The target is a DUF1934 domain-containing protein from Bacillales.

Target sequence: MDSKTAGQTVQIRLHSSIQHPGQDKETHQIEALGRYVEKMGSSYLQYEEDQDGQKIQTTVKLGSDDALIMRSGAIKMRLPFSVGDDRQGEYRNNHVTFKLQVKTKVLRFIEEEMSGEFEVAYELYAEGSLLGTYELSITYSEGIK

Starting binder sequence: MEKYKLKDAMRLGNTLVFMVEDEKGEKRVFFIRKKDIDEKYLKVLNERDDFEFLLEVLQSWLKKQ

Predicted structure:
Amino acid sequence: MDSKTAGQTVQIRLHSSIQHPGQDKETHQIEALGRYVEKMGSSYLQYEEDQDGQKIQTTVKLGSDDALIMRSGAIKMRLPFSVGDDRQGEYRNNHVTFKLQVKTKVLRFIEEEMSGEFEVAYELYAEGSLLGTYELSITYSEGIK
Amino acid sequence: MEKYKLKDAMRLGNTLVFMVEDEKGEKRVFFIRKKDIDEKYLKVLNERDDFEFLLEVLQSWLKKQ
Repeated sequence: MDSKTAGQTVQIRLHSSIQHPGQDKETHQIEALGRYVEKMGSSYLQYEEDQDGQKIQTTVKLGSDDALIMRSGAIKMRLPFSVGDDRQGEYRNNHVTFKLQVKTKVLRFIEEEMSGEFEVAYELYAEGSLLGTYELSITYSEGIK
Repeated sequence: MEKYKLKDAMRLGNTLVFMVEDEKGEKRVFFIRKKDIDEKYLKVLNERDDFEFLLEVLQSWLKKQ
């Protein structure tokens, strides 16, 4: 019996910040229910976001050496992270697919038996142009105490 | 007055990113927050993602600048 393989409901608290060139920093906070899954030795966090009436499914492959954020729905996005090792990501919609350069500044994952903390700070580039600076901090817990 | 050719666009959170070429062929990037888009476009933004529509959104925003 392995409830983590089948997925475990967790409470998620997410704090993000985004700063595009020439603009003030924007911050956003979400509390939501999500799922935590362990699969083939890796930890994954899954949650749903609502952007202007559209649902976006987000999966995070948690890790401290490398990590991955995947989004699907109206857009598809794949952002791999590794500090000191710029990685190639992708953005796709119905009309375009193009490459992103992901420059990771901070990557931290601390996992306990019933909770965890994940943090990533990064820059995105497209065709050599800076798109912005991003921060994402997630805490999740199994149940409320 | 300046005309742009839309090369790519993407949605990053609450911001639309437009990657264009100007009349001289030089690349430019515009960052437009969804809250700054005319409501008539915002209402259909989740349904329309064709380049003709997106270019119209960009041009409408540029006229307000």

Every structure and outcome described here is a computational prediction, and none has been measured.

## Round 1: G13T

Binder Gly13 sits in a loop and grazes target Gln51. With threonine in its place, the design comes out behind the starting sequence in the prediction, so the start remains the parent. The variant cannot be placed on the target with confidence. The loop may need the small size or backbone freedom of glycine.

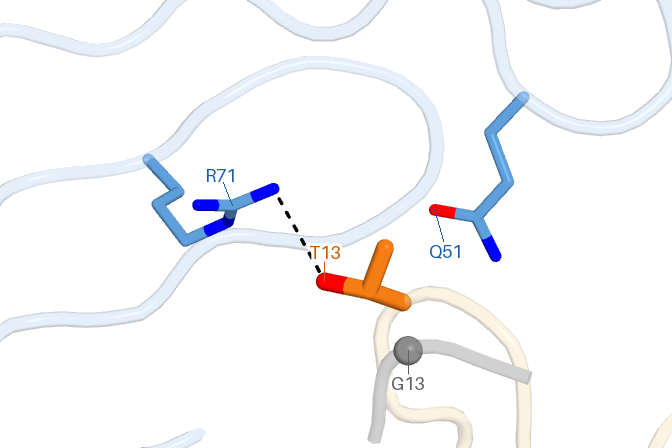
G13T is shown near target Gln51 and Arg71, with the old residue in gray, the new one in orange and target residues in blue. These views use one predicted model apiece and draw its polar contacts as dashes; a bond that most other predictions lack is treated as absent in the text.

## Round 2: D50T

Threonine replaces binder Asp50, a loop residue in marginal contact with target His95. The calculation rates the variant about level with the parent, which is retained. Thr50 touches His95 just as lightly, and binder Arg33 loses its hydrogen bonds to target Gln23 and the Asp24 backbone. Neither those bonds nor the charge at position 50 appears essential.

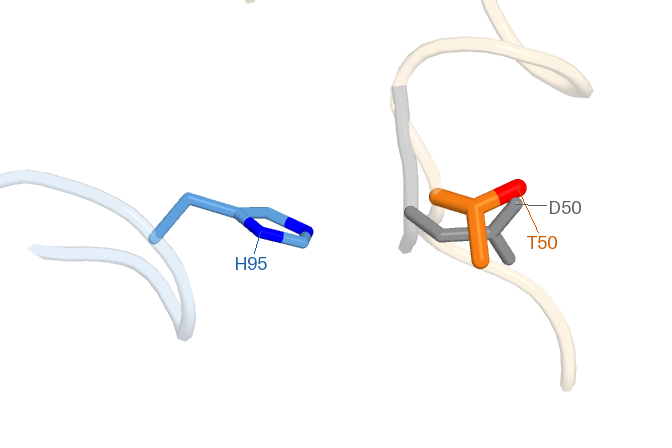
D50T is shown beside target His95.

## Round 3: V29I

Val29, on the binder's third strand, just reaches target Ser129. Its mutation to isoleucine is favored by the calculation and is carried forward. Ile29 brushes both Ser129 and Leu131 of the target, while binder Met19 loses contact with target Ala126. The added carbon may extend the nonpolar surface around Leu131, although the new contact is light.

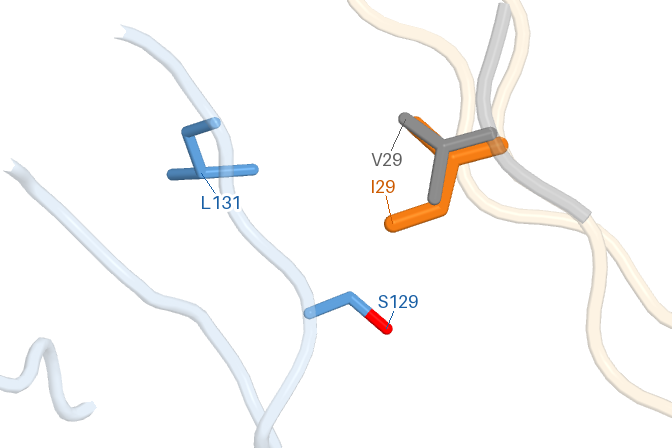
V29I is shown with target Ser129 and Leu131.

## Round 4: N46R

Arginine replaces Asn46 in the binder's first helix. The asparagine hydrogen-bonds to the backbone of target Asp52, lies against target Gln54 and bonds to that residue through its own backbone. The result is a near tie by the score, and the parent stays. Arg46 keeps only faint contact with both residues. Either the original bonds contribute little, or a positive charge near Asp52 offsets their loss.

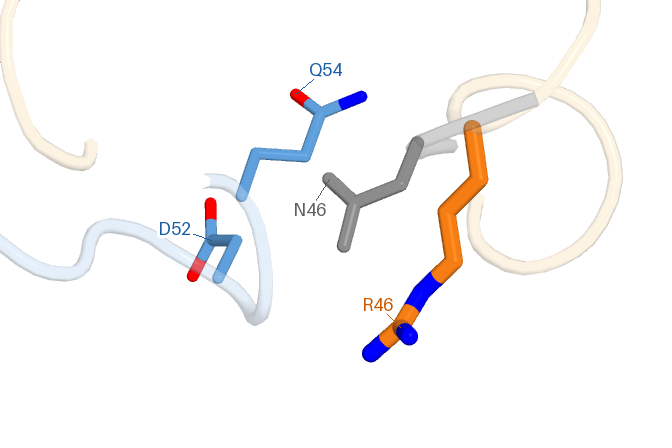
N46R is shown with target Asp52 and Gln54.

## Round 5: M10F and N14Q

Two binder residues change together. Met10, on the first strand, nestles among target Tyr91, Phe98 and Leu131, while loop residue Asn14 skims target Glu26, His28 and Asp52. The double mutant comes out far behind in the prediction and is dropped. It has no reliable bound arrangement. A rigid phenyl ring may fit poorly where flexible methionine sat, but its effect cannot be separated from that of N14Q.

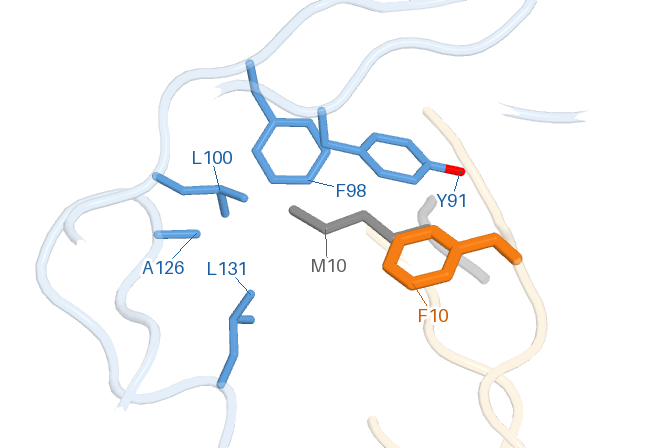
M10F is shown among target Tyr91, Phe98, Leu100, Ala126 and Leu131.

## Round 6: D8G

Asp8, on the binder's first strand, rests against target Phe98 and, in the starting model, lies near the like charge of target Glu127. The glycine variant is far superior by the score and becomes the parent.

Gly8 only grazes target Val96 and Phe98, but binder Met19 gains contact with target Ala126 and Glu127, and binder Asp49 with target His95. Removing the carboxylate probably relieves repulsion from Glu127, and the freed space may let neighboring residues settle closer.

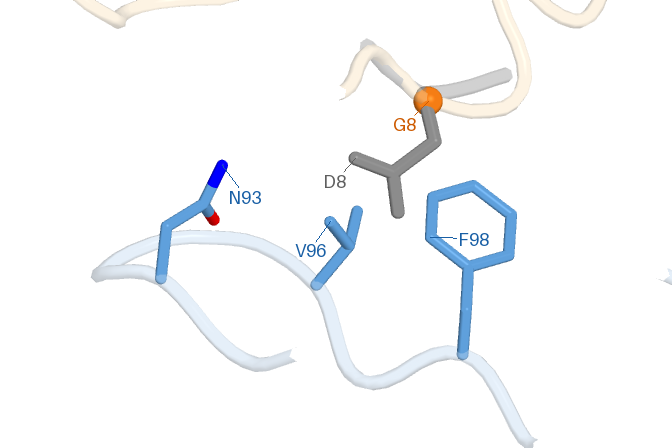
D8G is shown with target Asn93, Val96 and Phe98.

## Round 7: D49A

Binder loop residue Asp49 hydrogen-bonds to target Asn94 and His95, leans on His95 and also bonds to it through the backbone. Shortening it to alanine is disfavored by the calculation, and the parent is kept. Of these contacts, only the backbone bond survives. Binder Asn46 also loses its backbone bond to target Gln54, while binder Met10 reaches target Leu100. The aspartate side chain likely helps hold this polar target loop.

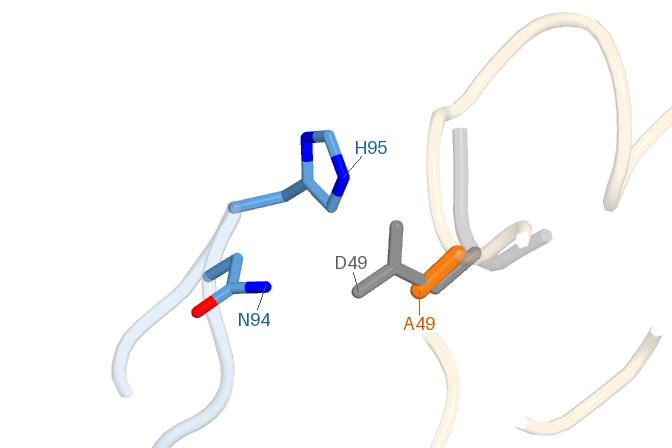
D49A is shown with target Asn94 and His95.

## Round 8: T15R

Thr15, on the binder's second strand, lies against target His20 and hydrogen-bonds to target Gln23. Arginine here puts the design far behind in the prediction and is not adopted.

Arg15 preserves both contacts and adds a salt bridge to target Glu26. Other contacts also form, but backbone hydrogen bonds from binder Gly13 to target Gln51 and from binder Phe31 to Gln23 disappear. The long side chain may disturb the backbone fit at a cost that a salt bridge cannot repay.

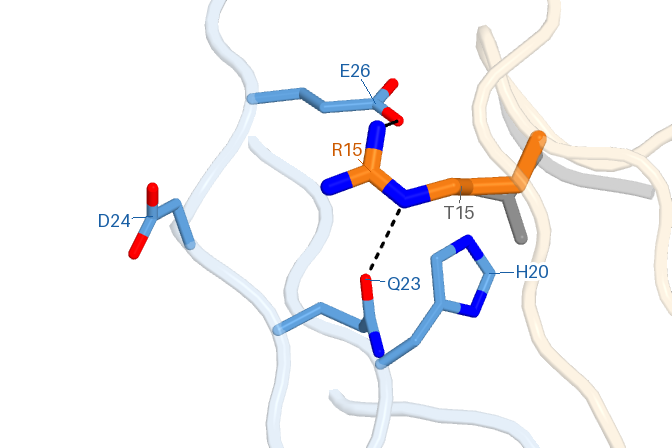
T15R is shown with target His20, Gln23, Asp24 and Glu26.

## Round 9: M10R

Arginine replaces binder Met10, whose side chain contacts target Tyr91, Phe98 and Leu131. The calculation strongly disfavors the mutation, leaving the parent unchanged. No dependable model of the complex emerges. The likely difficulty is that a charged group must shed water to enter this aromatic and aliphatic patch, which offers little in return.

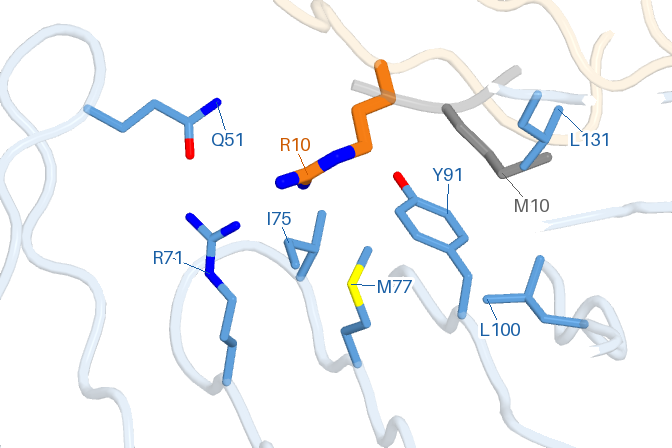
M10R is shown among target residues including Met77, Tyr91, Leu100 and Leu131.

## Round 10: L12Y

Leu12, on the binder's first strand, fits against target His20, Tyr91 and Leu131, and its backbone hydrogen-bonds to His20. The tyrosine variant is far inferior by the score, so leucine stays.

Tyr12 still touches His20, now meets target Ile18, Met77, Leu124 and Tyr134, and hydrogen-bonds to target Tyr122. However, it gives up Tyr91, Leu131 and the backbone bond. Among other shifts, binder Thr15 loses its bond to target Gln23, and binder Asp49 its backbone bond to target His95. Accommodating the larger ring probably pulls the surrounding interface out of alignment.

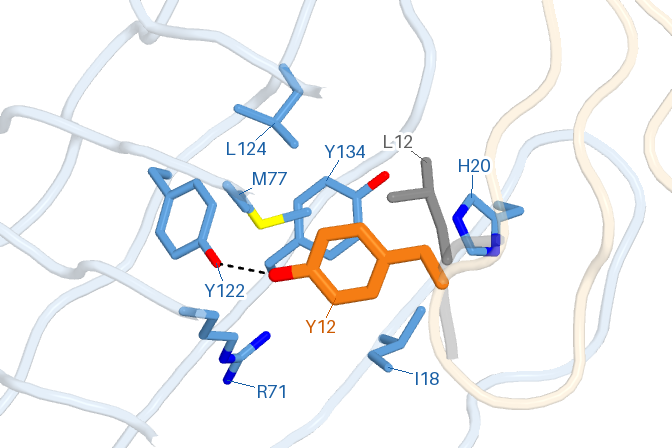
L12Y is shown among target residues including Ile18, His20, Met77, Tyr122, Leu124 and Tyr134.

## Round 11: D50P

Proline replaces binder Asp50, which only brushes target His95. This variant comes out behind in the prediction and is set aside. The light His95 contact persists, but binder Asn46 loses its hydrogen bonds to target Asp52 and Gln54, and binder Asp49 loses its bond to target Asn94. Binder Met10 and Arg33 gain contacts elsewhere. Since threonine is tolerated here, the cost probably comes from proline's constraint on the loop rather than from the missing charge.

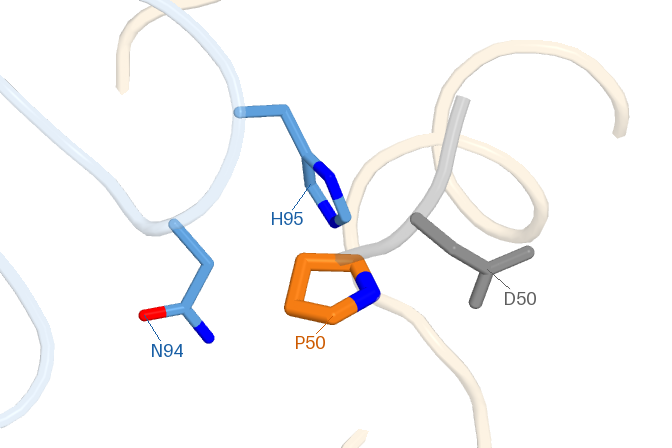
D50P is shown with target Asn94 and His95, with the old binder superimposed on the new pose.

## Round 12: K3D and R33K

Binder Lys3 lies in a loop with no persistent target contact, and binder Arg33, on the third strand, rests on target Gln23. Mutating them to aspartate and lysine, respectively, is disfavored by the calculation, and neither change is kept. Asp3 likewise finds no stable partner. Lys33 stays against Gln23, hydrogen-bonds to it and forms a salt bridge with target Glu26. These contacts do not explain the decline, which cannot be assigned to either mutation alone.

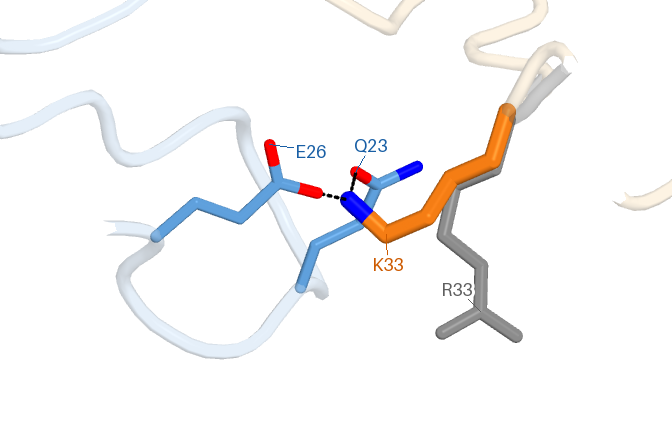
R33K is shown with target Gln23 and Glu26.

## Round 13: G8Y

Binder Gly8, in faint contact with target Val96 and Phe98, becomes tyrosine. By the score the variant is inferior, and the parent keeps glycine. The ring lies against target Phe98 and Glu127, and binder Met19 loses those same partners. Binder Asp49 also loses its bond to target Asn94. Tyrosine appears to compete with Met19 for the same surface, suggesting that size matters at position 8 as well as charge.

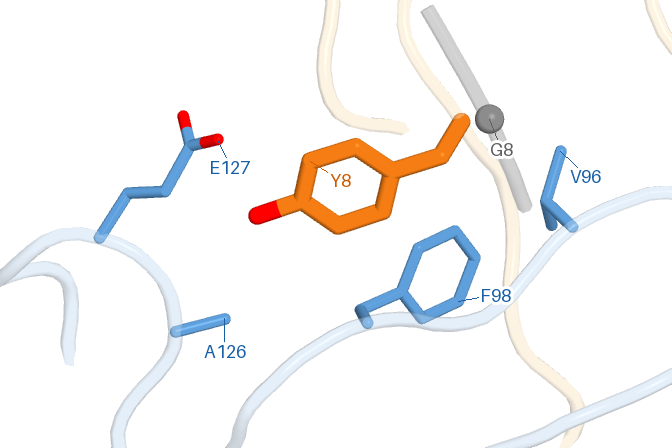
G8Y is shown with target Val96, Phe98, Ala126 and Glu127.

## Round 14: N46D

Aspartate replaces binder Asn46, which hydrogen-bonds to target Gln54 and to the backbone of target Asp52. The parent comes out ahead of this variant in the prediction and is retained. Asp46 still touches and bonds to Gln54, but the Asp52 bond is gone. Because arginine loses that bond without an evident penalty, repulsion from the negative Asp52 is the more plausible cause.

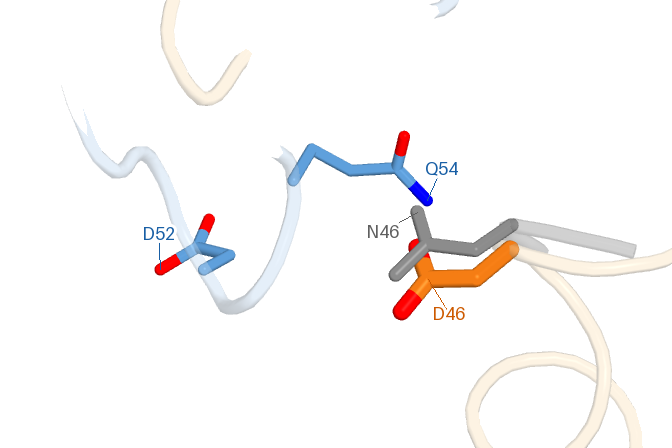
N46D is shown with target Asp52 and Gln54.

## Round 15: A9V and I32M

Ala9, on the binder's first strand, lightly touches target Tyr91, Asn93, Val96 and Phe98. Ile32, on its third strand, just reaches target Gln23. With valine and methionine at these respective positions, the design is superior by the score and becomes the parent.

The Val9 backbone hydrogen-bonds to Asn93, while Met32 remains marginal. Binder Lys27 gains close contact with target Glu127. Binder Gly13 and Asp49 lose their bonds to target Gln51 and Asn94, and binder Asn46 no longer rests on target Gln54. Valine's preference for strand geometry may help, but neither mutation is tested alone.

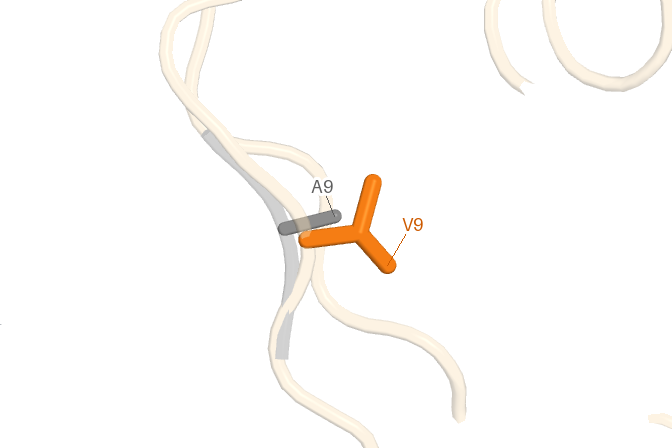
A9V is shown with no target residue near enough to be drawn.

## Round 16: N14S

Binder loop residue Asn14 hydrogen-bonds through its backbone to target Glu26. Serine in its place is neither clearly favored nor disfavored by the calculation, so the parent stands. Ser14 keeps the backbone bond and adds a side-chain bond to Glu26. The addition may be worth little because water can satisfy the same groups.

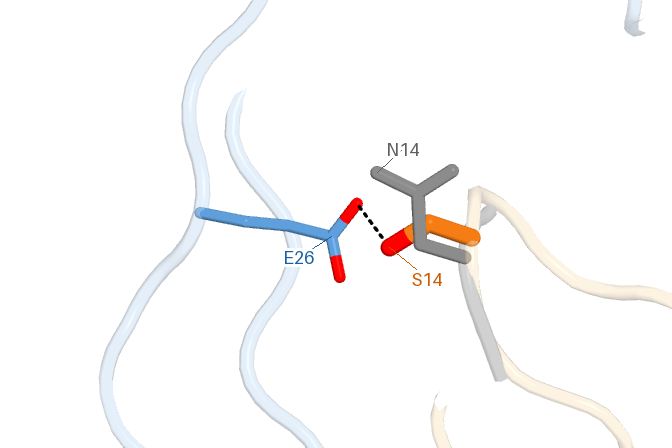
N14S is shown beside target Glu26.

## Round 17: M10Q

Glutamine replaces binder Met10 at its contact with target Tyr91, Phe98 and Leu131. The variant falls far behind in the prediction and is discarded. Its placement on the target is too uncertain to assign contacts. Glutamine resembles methionine in length and flexibility, so its polarity is the probable liability.

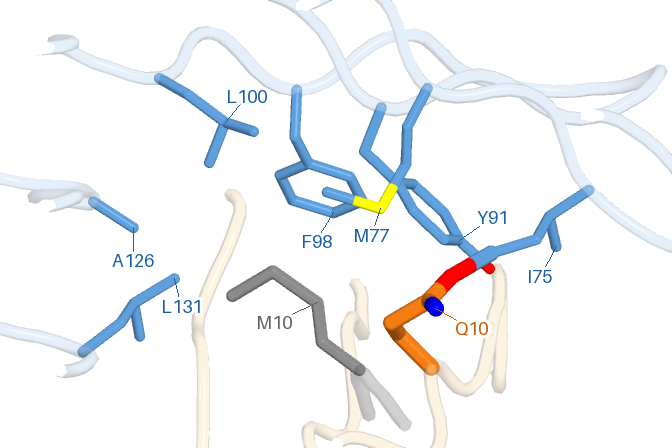
M10Q is shown among target residues including Tyr91, Phe98, Leu100 and Leu131.

## Final design and target preferences

The best design in the series is the parent from round 15, which carries D8G, A9V, V29I and I32M. It comes out far ahead of the start in the prediction, and its interface is modelled with confidence.

Final binder sequence: MEKYKLKGVMRLGNTLVFMVEDEKGEKRIFFMRKKDIDEKYLKVLNERDDFEFLLEVLQSWLKKQ

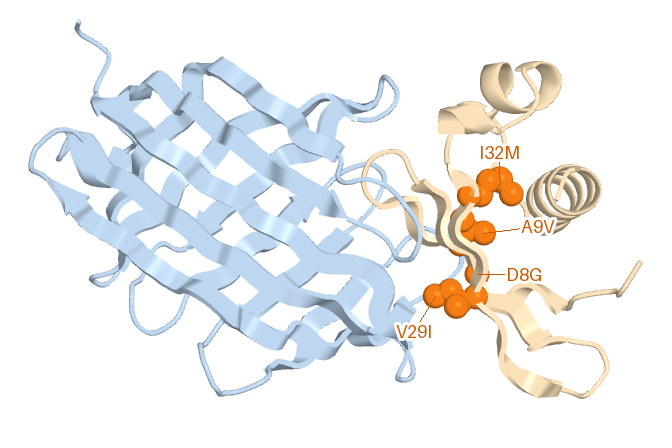
The final complex is shown with the target in pale blue, the binder in pale orange and the side chains that differ from the start as orange spheres.

The predictions favor a nonpolar center in which binder Met10 and Leu12 together cover target His20, Tyr91, Phe98 and Leu131, flanked by binder Met19 and Phe31. Backbone hydrogen bonds from binder positions 9, 11, 12, 14 and 31 appear to align this center. Nearby, the preferred binder residues are glycine at 8 and 13, compact threonine at 15 and isoleucine at 29, with Val9 and Met32 supported only as a pair.

At the rim, the favored design is polar and complementary in charge. Binder Lys7 and Lys27 pair with target Glu127, binder Lys34 pairs with target Asp52, and binder Asp49 hydrogen-bonds to target His95.

In the binder, the predictions disfavor polar or charged residues at 10, bulky replacements at 8, 12 and 15, threonine at 13, acids at 8 and 46, truncation of Asp49 and proline at 50. New side-chain contacts tend not to help when they displace the existing fit around the center.